# Editing a nanobody against a RelE/StbE family toxin

The target was an addiction module toxin of the RelE/StbE family from the Patescibacteria group, possibly one domain of it: MKFQIALKPKAEKELEKLPKADYYRILSAFSILSNNPFIGKKMLGEYYGCYNYRVWPYRIIYQIDKKQLFVLVLQVGHRQGIYK

The starting nanobody was: QVQLVESGGGLVQAGGSLRLSCTASGYTSSTYATAWYRQAPGKERELVAAIGSDGGTYYADSVKGRFTISRDNTKNTVSLQMDSLKPEDTAVYYCNAAEQRGRGITMKFFWGQGTQVTVSS

The predicted pose of the binder on its target:
């Protein structure tokens, strides 16, 4: 079962700013999540209903839509800054 | 609609070379990147090398200096030249394409079926 990856505008802008090597590492993570988005860690509190997947030093924060088969990527950011 | 076919795998002695090819058919004008992954038994699939539409490349540290990714746009083919092969390179190698779909920021990923590379000591 394959999921499409959809990026929110914030995540798109963050991806555009990455150094090229990190960009490819994030694309690799997207392809992994497209195959099985449930490998991410469930988030609590403010991010309830979201998952995070770590690609050090970055985190990918996303939601899963099982009915329409897509992963909505909310943020791709440096671990220390992603909570702001 | 996009289909990827890998070829060039096989059995080779350590220190030897292989050249993998990934040929795309179907619509590919929106490709962000094409990449090679590998998966050894009992391990997770890992990114090996990638090449973007702008020609920029990426290599995992474990293969840097030994592997070279290249693209031939006239044949819709991305190749991975693998030199100085080690037993640790033994794995199924998969081609992957990241395609933009529609307007906006939706990506779809396509995988080939894989080609076995076995490096004997």

Residues are numbered sequentially along each chain, without an antibody numbering scheme. All structures and binding effects here were inferred by computation, not observed.

The site combined a target strand, Gln4 to Leu7, with a helical surface running from Lys20 to Ser34. The binder's CDR2 loop gathered around target Tyr24, with its Asp54 forming a salt bridge to target Lys20. CDR3 paired with the strand through the backbones of binder Ile105 and Met107, while binder Met107 and Phe109 both rested on target Phe30.

Each trial was compared with the reference, the best design so far. Edits were carried forward only when the variant became the new reference.

## The helical face and its flanking loops

In trial 1, Y32E+M107F was predicted to bind more tightly and became the reference. Binder Tyr32 had only grazed target Tyr23, whereas glutamate packed against it and formed a hydrogen bond. Binder Phe107 kept methionine's backbone bond to target Ile5 and its contacts with Leu27 and Phe30, and also reached Leu7. Either edit could have outweighed the hydrogen bond lost between binder Tyr37 and target Ser31.

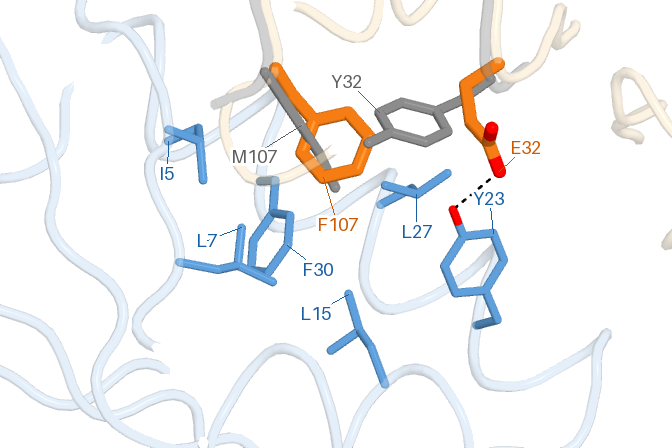
Y32E and M107F near target Leu7, Tyr23, Leu27 and Phe30, with old side chains gray, new ones orange and target residues blue. Each close-up shows one of several predicted models, with close polar atoms joined by dashes; the text counts only contacts that most of the models share.

Trial 2, Y58D, was expected to hurt. Binder Tyr58 had lain across target Ala21, Tyr24 and Arg25, but aspartate no longer reached Arg25. Although a negative charge might seem a good match for arginine, the broad aromatic ring apparently suited this surface better.

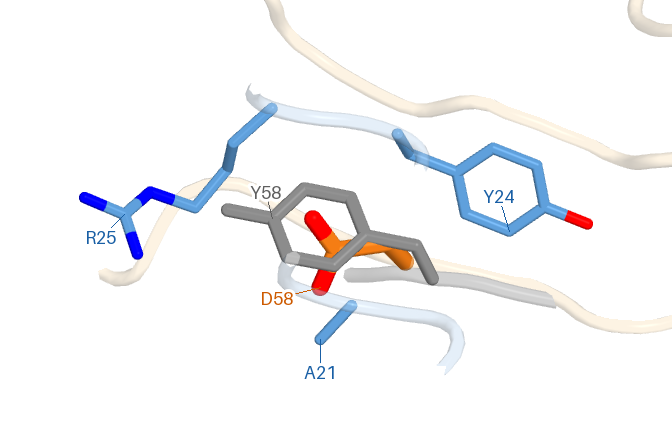
Y58D beside target Ala21, Tyr24 and Arg25.

With E32P+A50P, trial 3 was predicted to bind far worse. Binder Pro32 gave up the contact with target Tyr23. Pro50 still touched target Tyr24, but binder Gly52 lost its backbone bond to that residue. Proline restricts the backbone, so either edit may have distorted its loop.

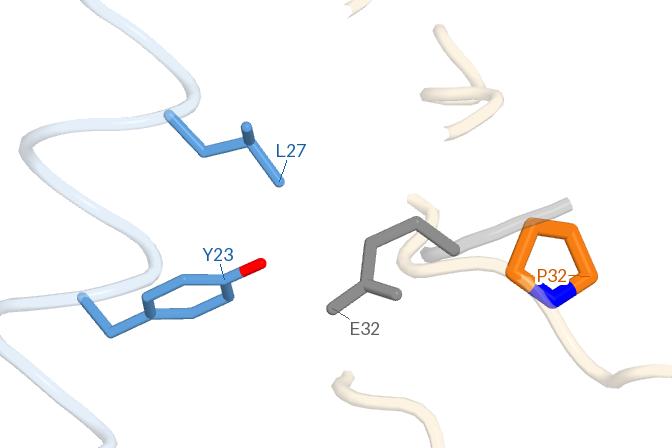
E32P with target Tyr23 and Leu27.

## CDR3 and its surroundings

T106I, in trial 4, was predicted to bind better and joined the reference. Binder Thr106 had packed on target Gln4, and isoleucine added a contact with target Phe70. Both side chains branch close to the backbone and suit strands, so the gain plausibly came from isoleucine's larger nonpolar surface.

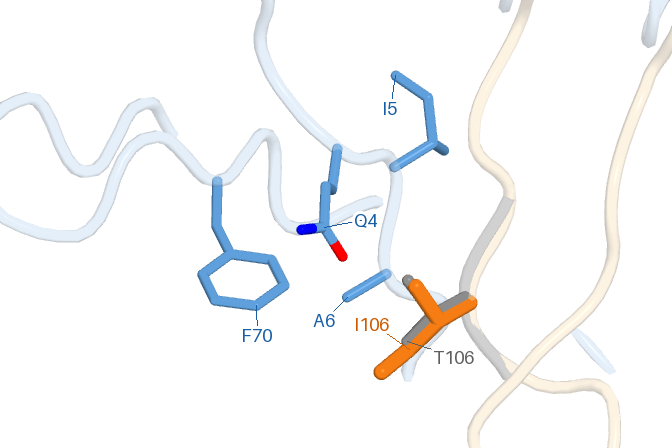
T106I near target Gln4, Ala6 and Phe70.

Trial 5 combined G52N+N96G and was predicted to bind much more weakly. No reliable bound arrangement emerged. Binder Gly52 had bonded to target Tyr24 through its backbone, while Asn96 had only brushed target Ser31. A side chain at 52 may have crowded Tyr24, though the edits could not be judged separately.

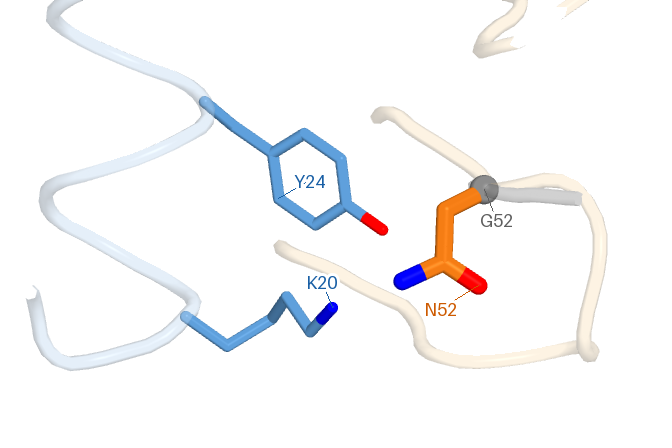
G52N, laid onto the earlier design's pose, beside target Lys20 and Tyr24.

In trial 6, I106F+F109L was expected to hurt badly, and the binder's placement became uncertain. Binder Phe109 had spanned target Ile5, Phe30, Ser31 and Ser34, a surface leucine might cover poorly. The bulkier ring at 106 could also have fitted badly against target Gln4 and Phe70.

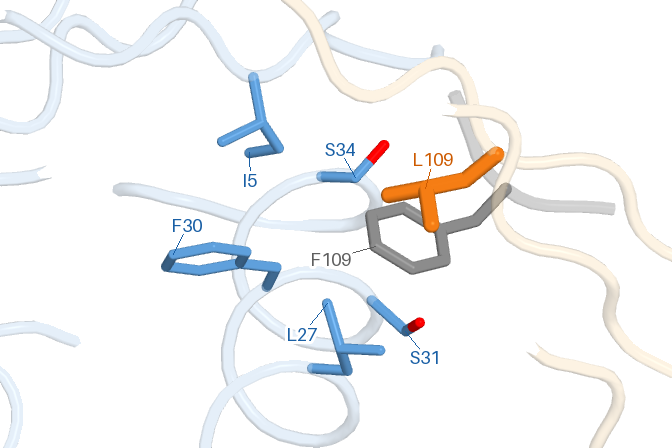
F109L with target Ile5, Phe30, Ser31 and Ser34.

The variant in trial 7, G56E+I105T+I106M+F107D, was predicted to bind far worse and had no dependable pose. Binder Asp107 brought a charge to the position that had faced target Leu7, Leu27 and Phe30. Burying a charge there would be costly, but the other edits also altered positions at the target strand and Tyr24.

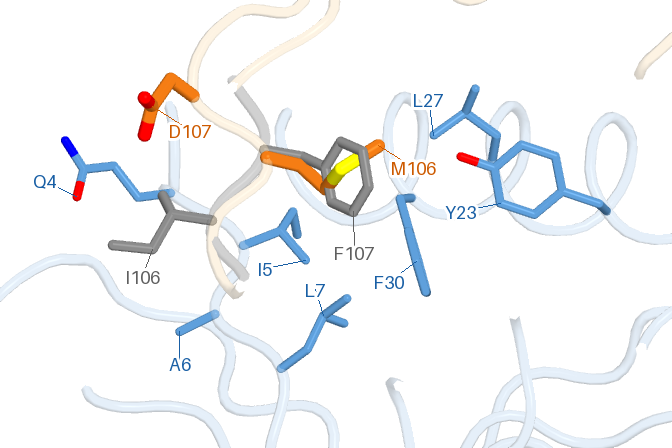
F107D and I106M near target Gln4, Ile5, Leu7, Leu27 and Phe30.

Trial 8 made the single edit F109M, and the design was predicted to bind much more weakly. Binder Met109 still met target Phe30, Ser31 and Ser34 but missed Ile5, and binder Ile106 slipped off target Gln4. A flexible chain seemed a poor substitute for a flat ring, despite contacts gained elsewhere.

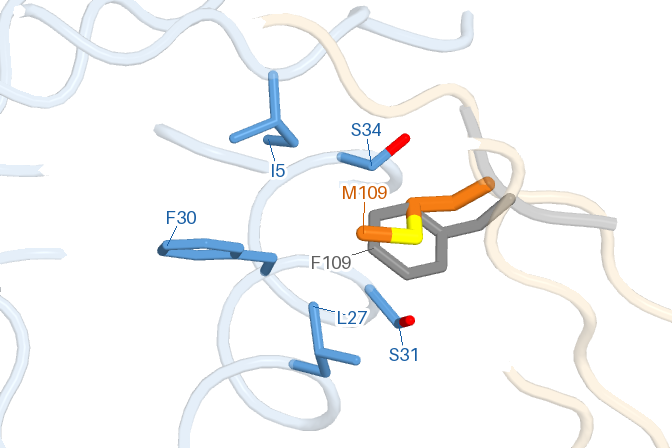
F109M with target Ile5, Phe30, Ser31 and Ser34.

F109I, in trial 9, was likewise expected to hurt greatly. Binder Ile109 touched target Ser31 and Ser34 but lost both Ile5 and Phe30. Its shorter, branched side chain apparently could not reach the nonpolar part of the patch, and a new hydrogen bond from binder Asp54 to target Tyr24 did not compensate.

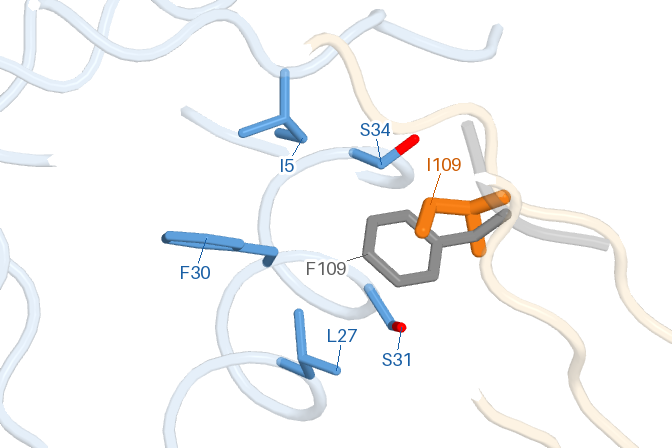
F109I with target Ile5, Phe30, Ser31 and Ser34.

For trial 10, N96E+I106V+F107N+F109T was predicted to bind far worse, with no trustworthy model of the complex. Both binder rings that had packed on target Phe30 became small polar groups. That probably left the nonpolar patch poorly covered, although no individual edit could be blamed.

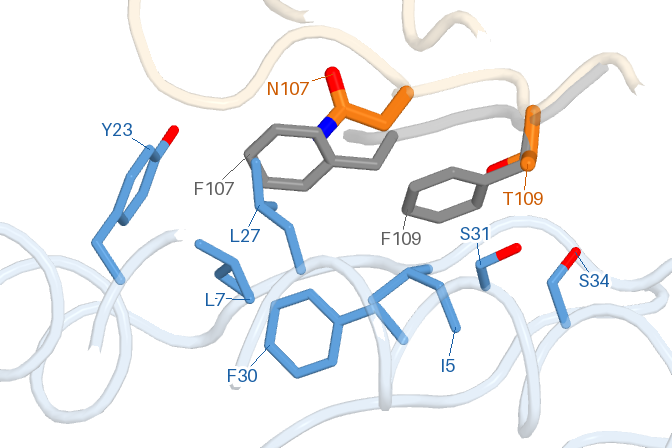
F107N and F109T, laid onto the earlier design's pose, near target Ile5, Leu27, Phe30 and Ser31.

Trial 11 tested F109L alone, which was predicted to bind much more weakly. As in trial 6, the binder found no convincing position, so this edit was sufficient without I106F. Being nonpolar was apparently not enough at binder position 109, pointing to a need for phenylalanine's size and shape.

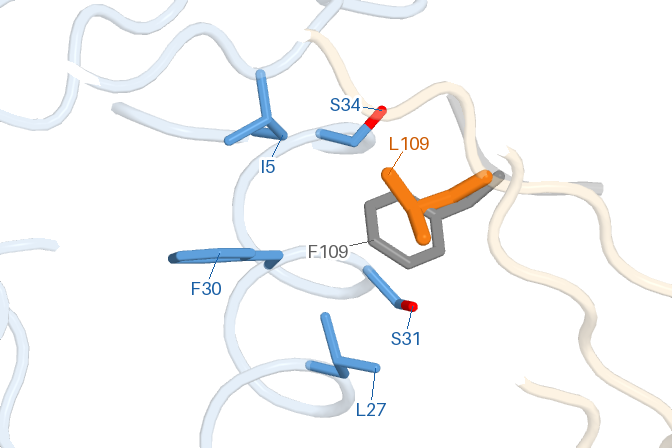
F109L alone with target Ile5, Phe30, Ser31 and Ser34.

## Around target Tyr23 and Tyr24

In trial 12, G56S was expected to help, and it entered the reference. Binder Ser56 kept glycine's backbone bond to target Tyr24, added a side-chain hydrogen bond to it and packed on target Lys20. A small hydroxyl group seemed well matched to this polar spot, even though binder Leu47 lost touch with Tyr24.

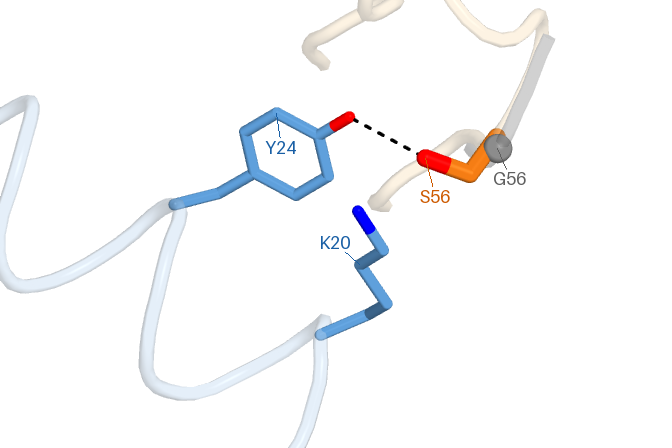
G56S beside target Lys20 and Tyr24.

Trial 13, S56M, was predicted to bind far worse. Binder Met56 retained the backbone bond to target Tyr24 and the packing on Lys20, but lost the side-chain hydrogen bond. Glycine had lacked that bond too, so methionine's bulk may have added to the penalty.

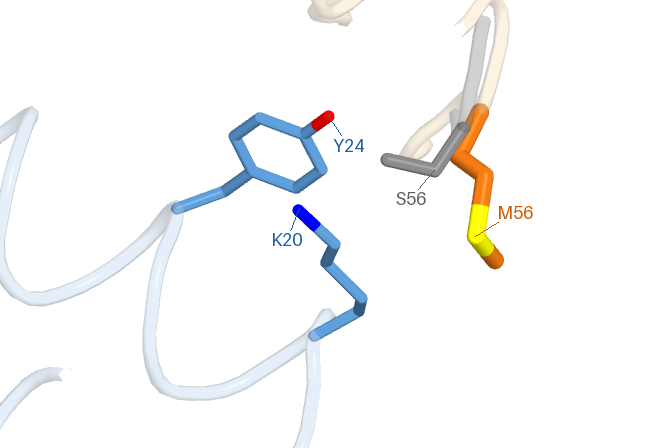
S56M beside target Lys20 and Tyr24.

The reversion E32Y, in trial 14, was predicted to bind much more weakly. Binder Glu32 had packed against and hydrogen-bonded to target Tyr23, whereas tyrosine made no lasting contact. This isolated one edit from trial 1 and suggested that glutamate mattered in its own right, perhaps because its carboxylate readily accepts a bond from a tyrosine hydroxyl.

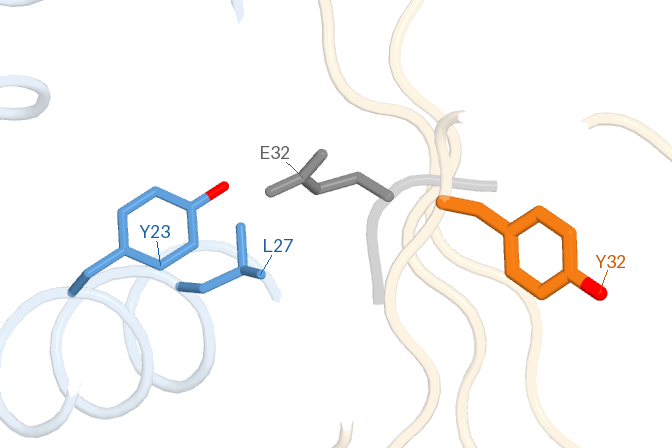
E32Y with target Tyr23 and Leu27.

## The rim and the Phe30 patch

Trial 15 introduced T31I+I51Y+Q100K+K108R, which was predicted to bind better and became the reference. Binder position 31 stayed clear of the target, 51 and 100 still only skimmed target Tyr24 and Tyr23, and Arg108 packed on target Gln4 as lysine had. Binder Leu47 regained target Tyr24, but Ser56 lost its backbone bond to it, and Phe109 lost target Ile5. These contacts did not explain the gain.

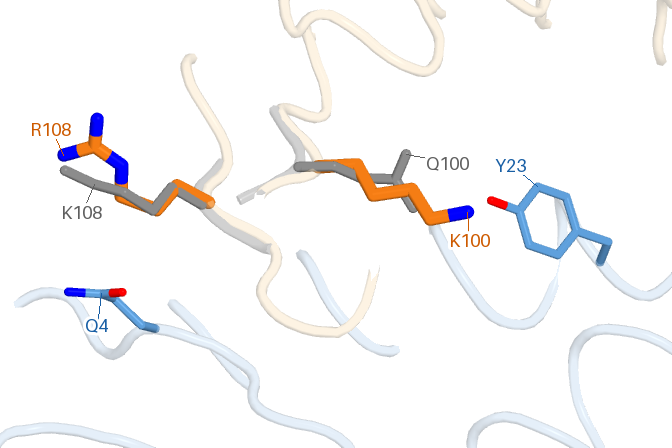
K108R and Q100K with target Gln4 and Tyr23.

G52I+D54E+R103I+F109S, in trial 16, was expected to hurt severely and left the pose unresolved. The edits changed the binder's glycine at target Tyr24, its salt-bridge partner for Lys20, an arginine grazing Glu12 and a ring on Phe30. Serine at 109 was a plausible cause, given the earlier single edits, but not the only candidate.

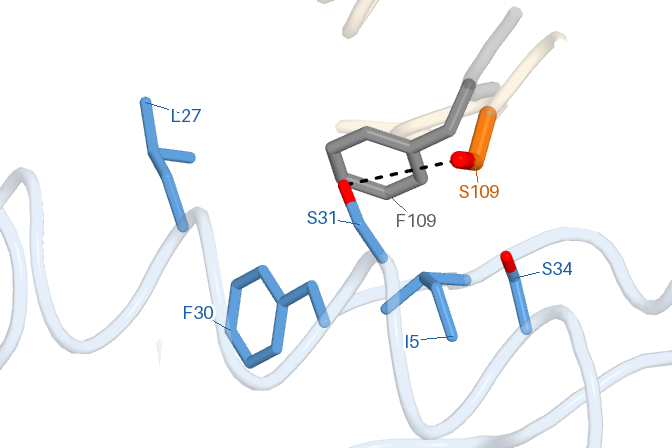
F109S with target Ile5, Phe30, Ser31 and Ser34.

In trial 17, E32Y+F109Y was predicted to bind far worse. This time binder Tyr32 hydrogen-bonded to target Tyr23 and packed on Leu27. Binder Tyr109 kept phenylalanine's contacts, reached target Ile5 and bonded to the backbone of Leu27. The richer contacts did not account for the outcome, and since E32Y had already been unfavorable alone, the effect of F109Y remained unclear.

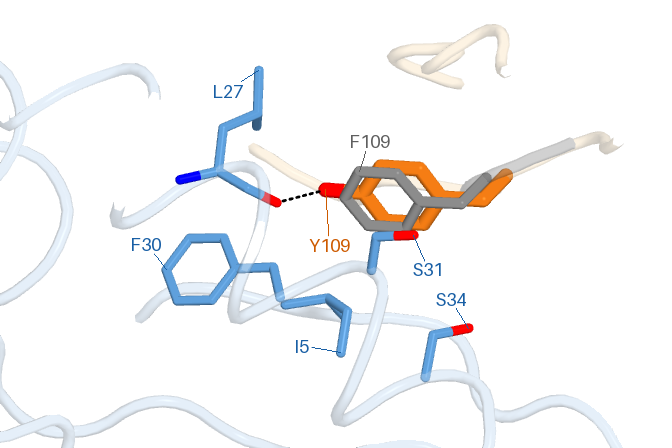
F109Y with target Ile5, Leu27, Phe30 and Ser31.

Trial 18, F109Q, was predicted to bind much more weakly. Binder Gln109 hydrogen-bonded to target Ser31 but left Phe30 and Ser34, while binder Ser56 and Ile106 lost their packing on target Lys20 and Gln4. The polar bond seemed a poor trade for the ring's broad coverage.

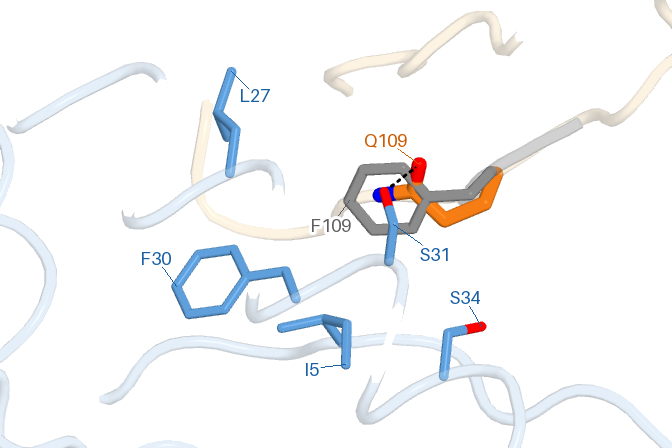
F109Q with target Phe30, Ser31 and Ser34.

In trial 19, S56V+I106S+R108L+F109Y was expected to hurt greatly. Binder Val56 packed on target Tyr24 without serine's hydrogen bond, and binder Ala50 and Gly52 lost their contacts with that residue. Binder Ser106 bonded to target Gln4, Leu108 came away from it, and Tyr109 behaved as in trial 17. A looser hold on Tyr24 may have contributed, but no edit was isolated.

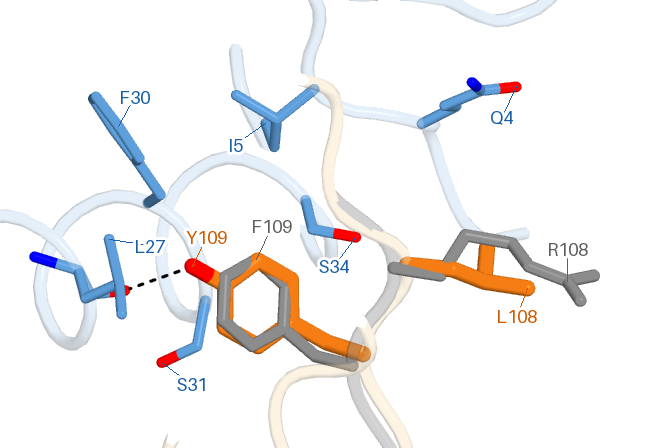
F109Y and R108L near target Gln4, Ile5, Leu27 and Phe30.

## What the target wants from a binder

The best design came from trial 15 and carried T31I+Y32E+I51Y+G56S+Q100K+T106I+M107F+K108R. It had a confidently modelled interface and was predicted to bind far more tightly than the starting nanobody.

Its sequence was: QVQLVESGGGLVQAGGSLRLSCTASGYTSSIEATAWYRQAPGKERELVAAYGSDGSTYYADSVKGRFTISRDNTKNTVSLQMDSLKPEDTAVYYCNAAEKRGRGIIFRFFWGQGTQVTVSS

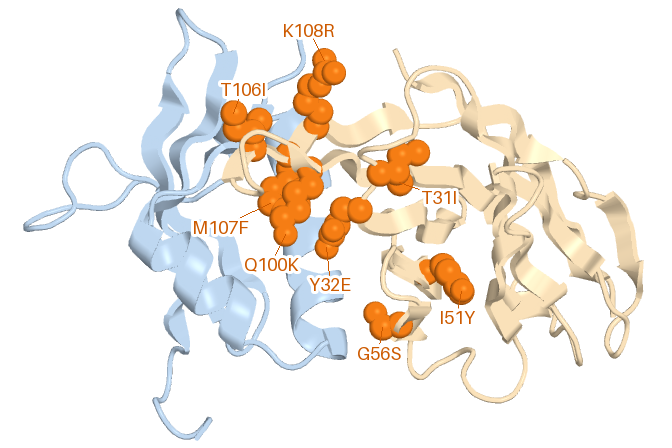
The whole final complex, with the target pale blue, the binder pale orange and side chains that differ from the start as orange spheres.

The predictions favored a CDR3 that paired with the target strand through the backbones of binder residues 105 and 107 and covered the neighboring patch with rings. Binder Phe109, on target Phe30, Ser31 and Ser34, had the strongest support, since methionine, isoleucine, leucine and glutamine were each much less favorable. Tyrosine was never tried alone there. Binder Phe107 sat against target Leu7, Leu15, Leu27 and Phe30, though its advantage over methionine was never isolated. Isoleucine was preferred to threonine at 106, even though its contact with target Phe70 did not persist.

Along the helix, the predictions favored binder Glu32 facing target Tyr23, a small hydrogen-bonding serine at 56 beside target Tyr24, and an aromatic Tyr58 across target Ala21, Tyr24 and Arg25. Binder Gly52 at Tyr24 and the Asp54 salt bridge to target Lys20 looked worth keeping, although both were changed only alongside other edits.

The clearest things to avoid were losing the ring at 109, methionine at 56, aspartate at 58 and tyrosine at 32. Prolines at 32 and 50 and polar or charged residues at 107 also appeared unfavorable, but only in combinations. Additional contacts alone did not guarantee better predicted binding.